User: The target is an antitoxin SocA-like Panacea domain-containing protein: MAYDARSVANELVRIAGAKGRTLTNMQLQKLVYIAHGYSLAILQKPLIKQIVEAWRYGPVVPDLYHALRQYGNGVVNSPINILPAEELSETDKALLASVESAYGRFTGPQLSTMTHREGTPWREVYRPNAFFNNDVIPDSLIKEHYVRLLNERAGIVPA

The starting minibinder is: MDEIEKLLKKAVKDIKSSKKDGKKLLRKLFKDLVKKFEGSSYESSSDDKKRDVLHLELDGKIYFIILQEIGDNLSLIIYRFNNLIEKFSFAAT

The two are predicted to dock like this:
Amino acid sequence: MAYDARSVANELVRIAGAKGRTLTNMQLQKLVYIAHGYSLAILQKPLIKQIVEAWRYGPVVPDLYHALRQYGNGVVNSPINILPAEELSETDKALLASVESAYGRFTGPQLSTMTHREGTPWREVYRPNAFFNNDVIPDSLIKEHYVRLLNERAGIVPA
Amino acid sequence: MDEIEKLLKKAVKDIKSSKKDGKKLLRKLFKDLVKKFEGSSYESSSDDKKRDVLHLELDGKIYFIILQEIGDNLSLIIYRFNNLIEKFSFAAT
């Protein structure tokens, strides 16, 4: 079952906080996107129910972007209000804990670079000379990318 | 060889030699592993029951073990999060 991206962000903040770490607005934006990608590839299901768009500096979940605007460049230090409240499954919480462990040590700009370089779903969709910079990045493209990453790390190269 | 990979490789070998219901046997194993390892969980897809996910915590490592029914075959994949450890494909019976 897919969740509101704000619920996923809240869980990431909780996980980091339990380790004495904080997450910035930009870190959360990118970690939620990365977690969605691994959910598609490993668990074969979407993690978030919102769409992902290709913006100038990488993939963005617009609903989450607007919910986090109040923090600007800063640390997200309180839960985002969500009605009704969602409870994530233990498996989805474990996926988020793994994503935070592997990627939470990177800065927001580092995570941004990882998600909008050549060979990423963002690059496939993003049109730098277009009048609008908000084309949808389909889940199928995101899934394909993260499946490819998993295969490359195992020494298996997709055909 | 990873301890979980060894365990699952043996289970697949036993299923192949016995021609028993592989999905049922692996679901039983998953449930037993959840009982044995605190913080672990198991779930099946709600829509079609053709995908089972075991989240397993062992020795400070997090595993996702995916059992999927594809036609008459089973696919069993072991991830240690963002690393694919092993993939098995075998007849369900």

Reply: All structures and binding changes here are predictions, not measurements.

User: Binder Y79 touches target I42 and L150, binder F81 touches target Y38, I42, L95, S98, V99 and A102, and binder L84 touches target A154. Y79F+F81R+L84A: good idea or bad idea?

Reply: Bad idea; predicted binding drops sharply. No reliable pose emerges. Arginine probably suits that largely hydrophobic patch poorly, though any of the edits could contribute.

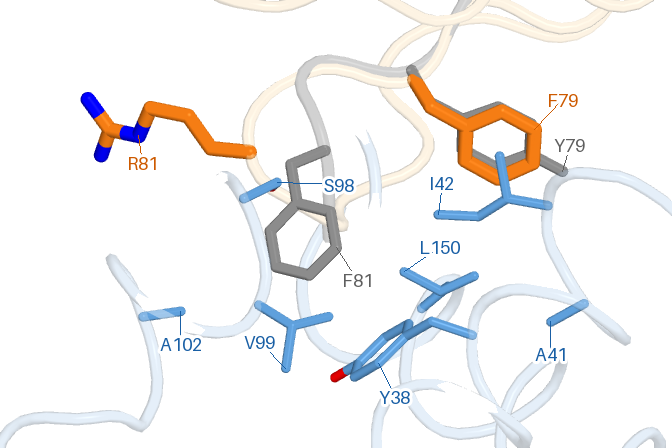
F81R and Y79F near target Y38, I42 and L150, with old side chains gray, new ones orange and target residues blue. Here and below, any dashes link polar atoms that lie close in one sampled model; only those that persist from model to model count as bonds in the text.

User: Binder E43 hydrogen-bonds to target T91, and F64, on the binder's third strand, meets target I42, L43, T91, A94 and L95. Does E43D+F64Y+L84Q enhance binding?

Reply: No, it reduces predicted binding. The placement is uncertain, but added polarity at two hydrophobic contacts may be costly.

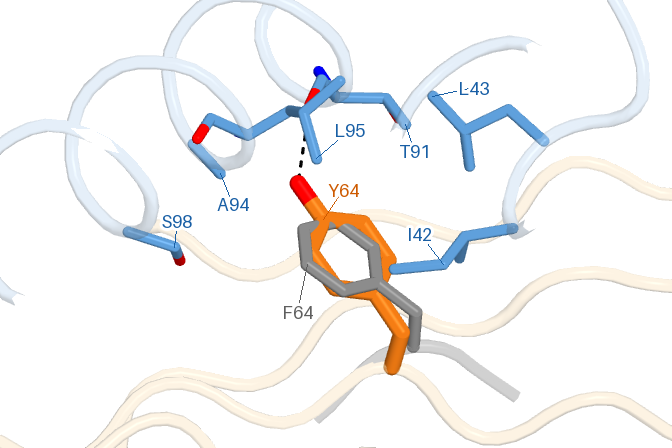
F64Y among target I42, L43, A94 and L95.

User: Rate N82F. This binder loop residue touches target Y38 and makes a backbone hydrogen bond to target R153.

Reply: Harmful, the predictions suggest. The new ring covers target Y38, I42, L95, S98 and V99, while binder F81 loses target Y38, L95 and S98. The rings apparently compete for one patch.

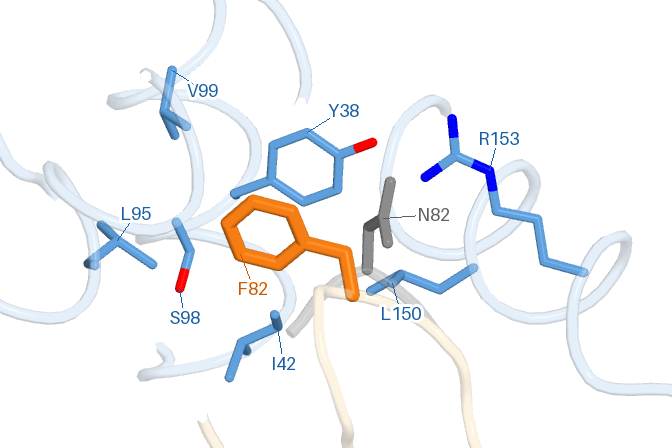
N82F beside target Y38, I42 and L95.

User: F64V+Y79V+N82D changes two rings resting on target I42 and the asparagine beside target Y38. Good idea or bad?

Reply: Bad; computed affinity falls steeply. There is no dependable pose, and the valines may be too short to replace the rings.

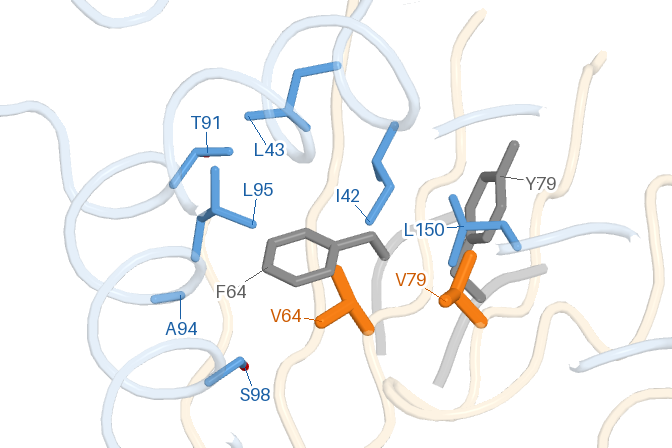
F64V and Y79V near target I42, L95 and L150.

User: Binder S44 has no lasting contact, R51 leans on target Q44, and H55 on target T91 and A94. Does S44R+R51Q+H55V enhance binding?

Reply: Yes, it enhances predicted binding and becomes the reference. Binder Q51 keeps target Q44 and hydrogen-bonds to the backbone of target I42 and L43. The valine retains the histidine's partners, R44 stays free, and binder V53 gains target L43, although binder S41 and F64 lose target T91. The new hydrogen bonds may help, but no edit is isolated.

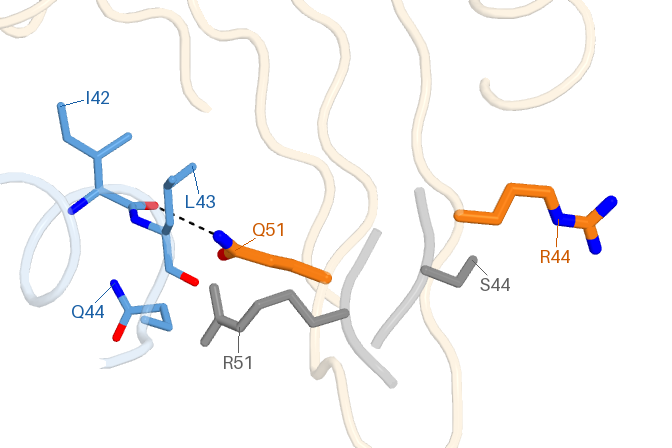
R51Q and S44R with target I42, L43 and Q44.

User: Rate V12A+N82D+T93N. Of these binder residues, only N82 has a steady partner, target Y38.

Reply: Most likely harmful, as modelled. Binder D82 keeps that contact and adds a salt bridge to target R153, while the other two stay off the target. The contacts don't explain the loss.

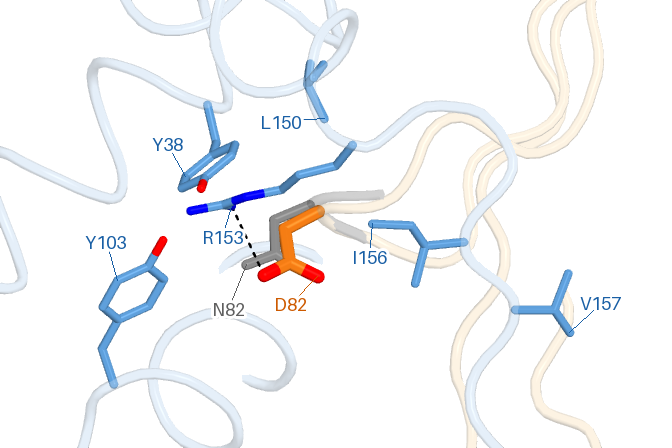
N82D near target Y38 and R153.

User: Binder F64 sits against target I42, L43, A94 and L95, Q68 grazes target Q44, and N82 meets target Y38. F64H+Q68Y+N82D: good idea or bad?

Reply: Bad; expected binding is far weaker. The binder shifts, placing its H64 on target I42 and L150, its Y68 on target I156, and its D82 against target Y38 and R153. Binder E43 and Q51 lose their hydrogen bonds. Histidine may be too polar to anchor the strand.

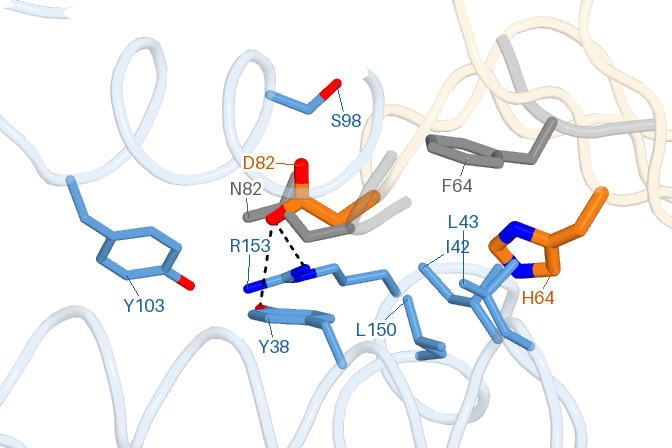
N82D and F64H with target Y38, I42 and R153.

User: Does F64L+R80W+N82W enhance binding? Binder F64 and N82 start with those same partners, and R80 skims target V157, P158 and A159.

Reply: No, it greatly reduces predicted binding. No convincing arrangement appears. Losing the ring at 64 or crowding the binder's loop with tryptophans could be responsible.

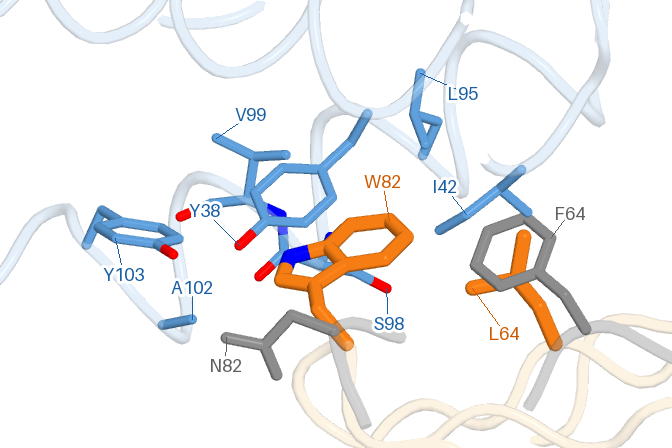
N82W and F64L near target Y38, I42 and L95.

User: Rate V53I+N82D+I85L. Binder V53 touches target L43, N82 touches target Y38, and I85 has no regular partner.

Reply: Predicted to be beneficial, so this is the new reference. Binder I53 stays on target L43, D82 adds the salt bridge to target R153, and L85 remains free. Binder I62 gains target A94, while Q51 loses its bond to target I42. Charge pairing and fuller packing may both help, but N82D also appears in losing mutants, so credit is uncertain.

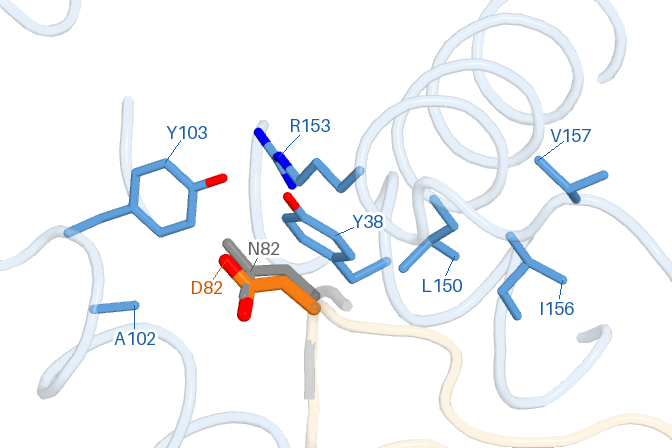
N82D with target Y38, Y103 and R153.

User: Binder Q51 bonds to target L43's backbone and touches target Q44, V55 rests on target T91, and N83 brushes target L150 and R153. Q51R+V55T+N83Q: good idea or bad?

Reply: Bad; modelled binding drops a long way. The arginine keeps the glutamine's contacts, the threonine only grazes target T91 and A94, and binder Q83 bonds to target R153's backbone. Looser packing at 55 may be part of the cost.

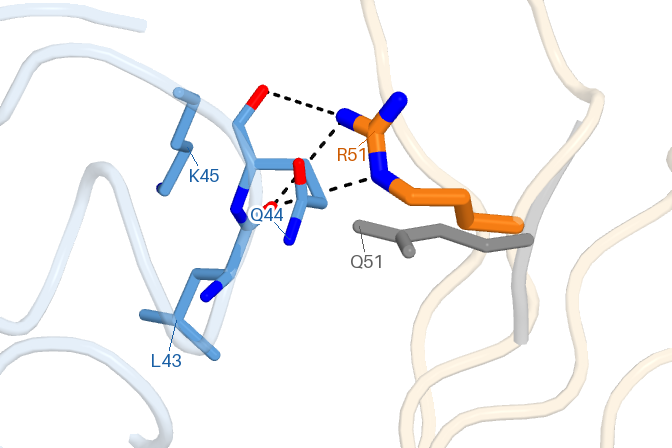
Q51R beside target L43, Q44 and K45.

User: Does Y42E+S46H+N83Q enhance binding? Neither binder Y42 nor S46 holds a target contact.

Reply: No, predicted binding is essentially unaltered, and the reference stays. Binder E42 hydrogen-bonds to target T91, H46 meets target K45 and P46, and Q83 meets target R153. These gains may be offset as binder I53 and I62 lose their packing and binder R44 nears the like-charged target K45.

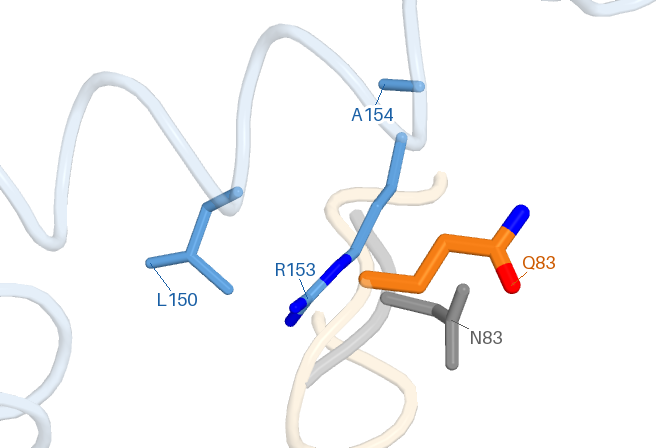
N83Q near target L150, R153 and A154.

User: Rate N83Q alone, where the binder's fifth strand brushes target L150 and R153.

Reply: Most likely harmful, by prediction. The glutamine lies against target R153 and I156 and bonds to their backbones, so the contacts leave the decline unexplained.

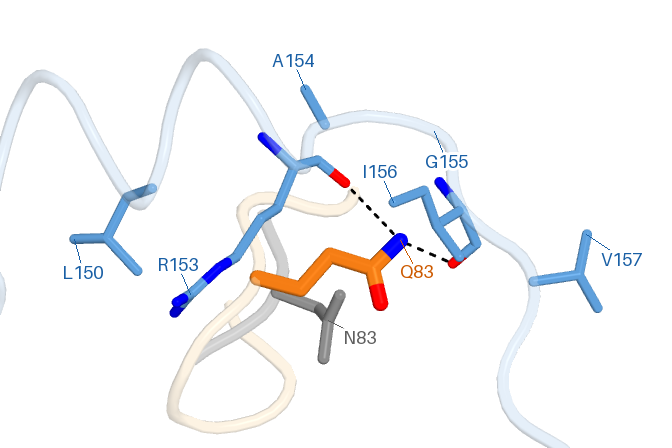
N83Q with target R153 and I156.

User: Binder E43 lightly touches target S89 and T91. E43K: good idea or bad?

Reply: Bad; computed affinity drops sharply. The lysine only skims target T91. With target K45 nearby, the charge reversal may introduce repulsion.

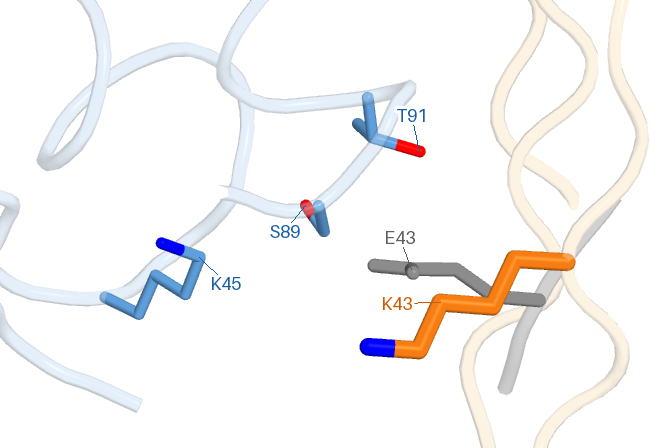
E43K near target K45, S89 and T91.

User: Does F64Y alone enhance binding? The current ring contacts target I42, L43, A94 and L95.

Reply: No, predicted binding is much reduced. Tyrosine hydrogen-bonds to target S98 and the backbone of target A94 and L95, but stops packing against target L43 and A94. Those bonds probably cannot repay burying a hydroxyl in a hydrophobic site.

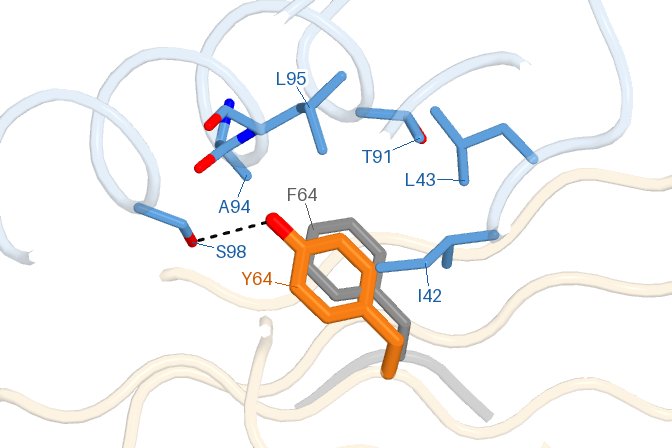
F64Y among target L43, A94, L95 and S98.

User: Rate S41G+E43S+Y79F. Binder S41 grazes target E90 and T91, E43 grazes target S89 and T91, and Y79 lies on target I42 and L150.

Reply: Predicted to be very harmful. No trustworthy pose results. Glycine might loosen the binder's first strand, and the lost charge or hydroxyl might also matter.

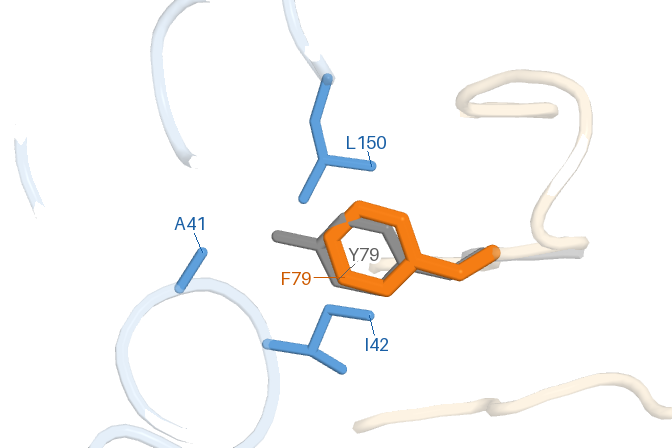
Y79F beside target A41, I42 and L150.

User: Q68, on the binder's third strand, just reaches target Q44. Q68K: good idea or bad?

Reply: Good idea; predicted affinity rises, and this mutant becomes the reference. The lysine has no persistent partner, so direct contacts don't explain the gain. A longer-range charge effect is possible.

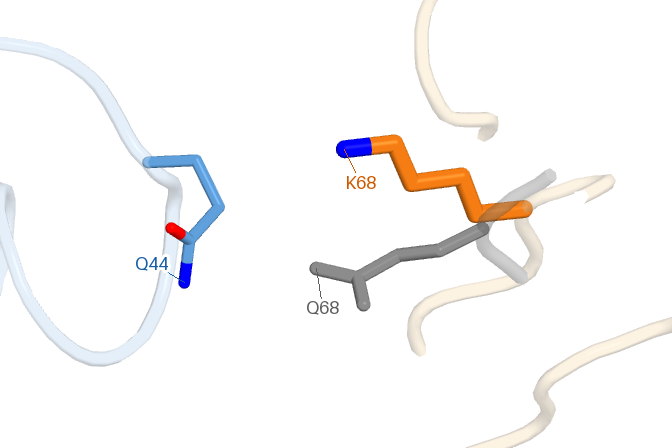
Q68K with target Q44.

User: Does T93N enhance binding? This residue ends the binder's chain and has no stable target contact.

Reply: No, it reduces expected binding. Asparagine finds no partner either, leaving the cause unclear, but this edit may account for some of the loss in V12A+N82D+T93N.

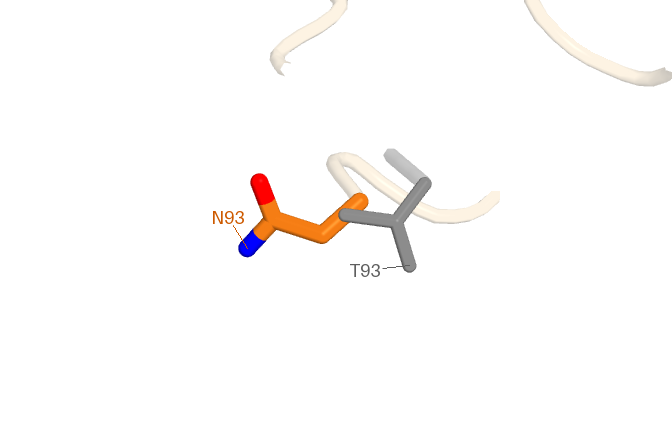
T93N, with no target residue close enough to draw.

User: Rate Q51A. The binder's glutamine bonds to target L43's backbone and rests on target Q44.

Reply: Very harmful, according to the predictions. Alanine loses both contacts, although binder D47 picks up target K45. This loop position seems to need a side chain long enough to donate that hydrogen bond.

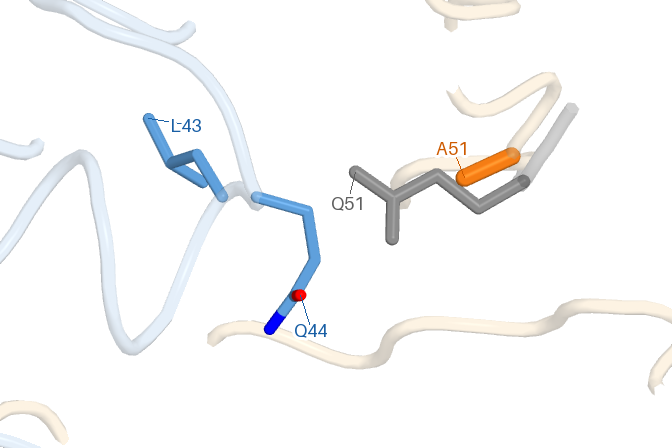
Q51A near target L43 and Q44.

User: Which design is best overall?

Reply: The one carrying S44R+R51Q+V53I+H55V+Q68K+N82D+I85L, predicted to bind far better than the start, with a confidently modelled interface: MDEIEKLLKKAVKDIKSSKKDGKKLLRKLFKDLVKKFEGSSYERSSDDKKQDILVLELDGKIYFIILKEIGDNLSLIIYRFDNLLEKFSFAAT

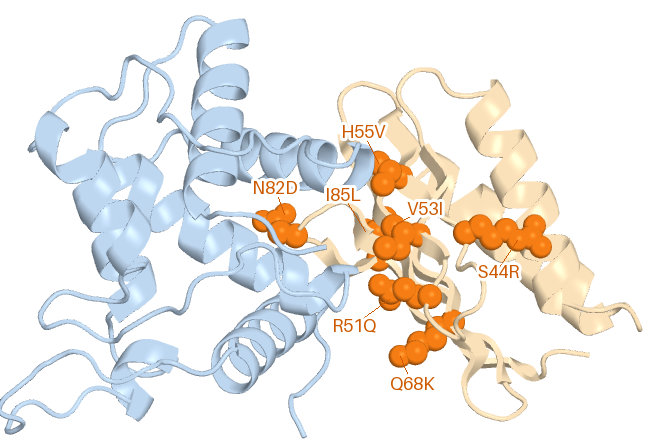
The final complex, with the target pale blue, the binder pale orange and side chains that differ from the start as orange spheres.

User: What does this target want from a binder?

Reply: The predictions favor hydrophobic packing against its helices. Binder F64 covers target I42, L43, A94 and L95, binder Y79 meets target I42 and L150, and binder F81 fills the patch around target Y38, V99 and Y103. Aliphatic binder I53, V55 and L84 flank these rings on target L43, T91 and A154, respectively.

At the edges, they favor polar partners: binder Q51 for target L43's backbone, binder E43 for target T91, and binder D82 for target R153, though the aspartate's own contribution is unresolved. Lysine is preferred to glutamine at binder 68 despite lacking a steady contact.

On the binder, they disfavor a hydroxyl at 64, a competing ring at 82, lysine at 43, alanine at 51, glutamine at 83 and asparagine at 93. As F64Y and N83Q show, extra hydrogen bonds need not improve predicted binding.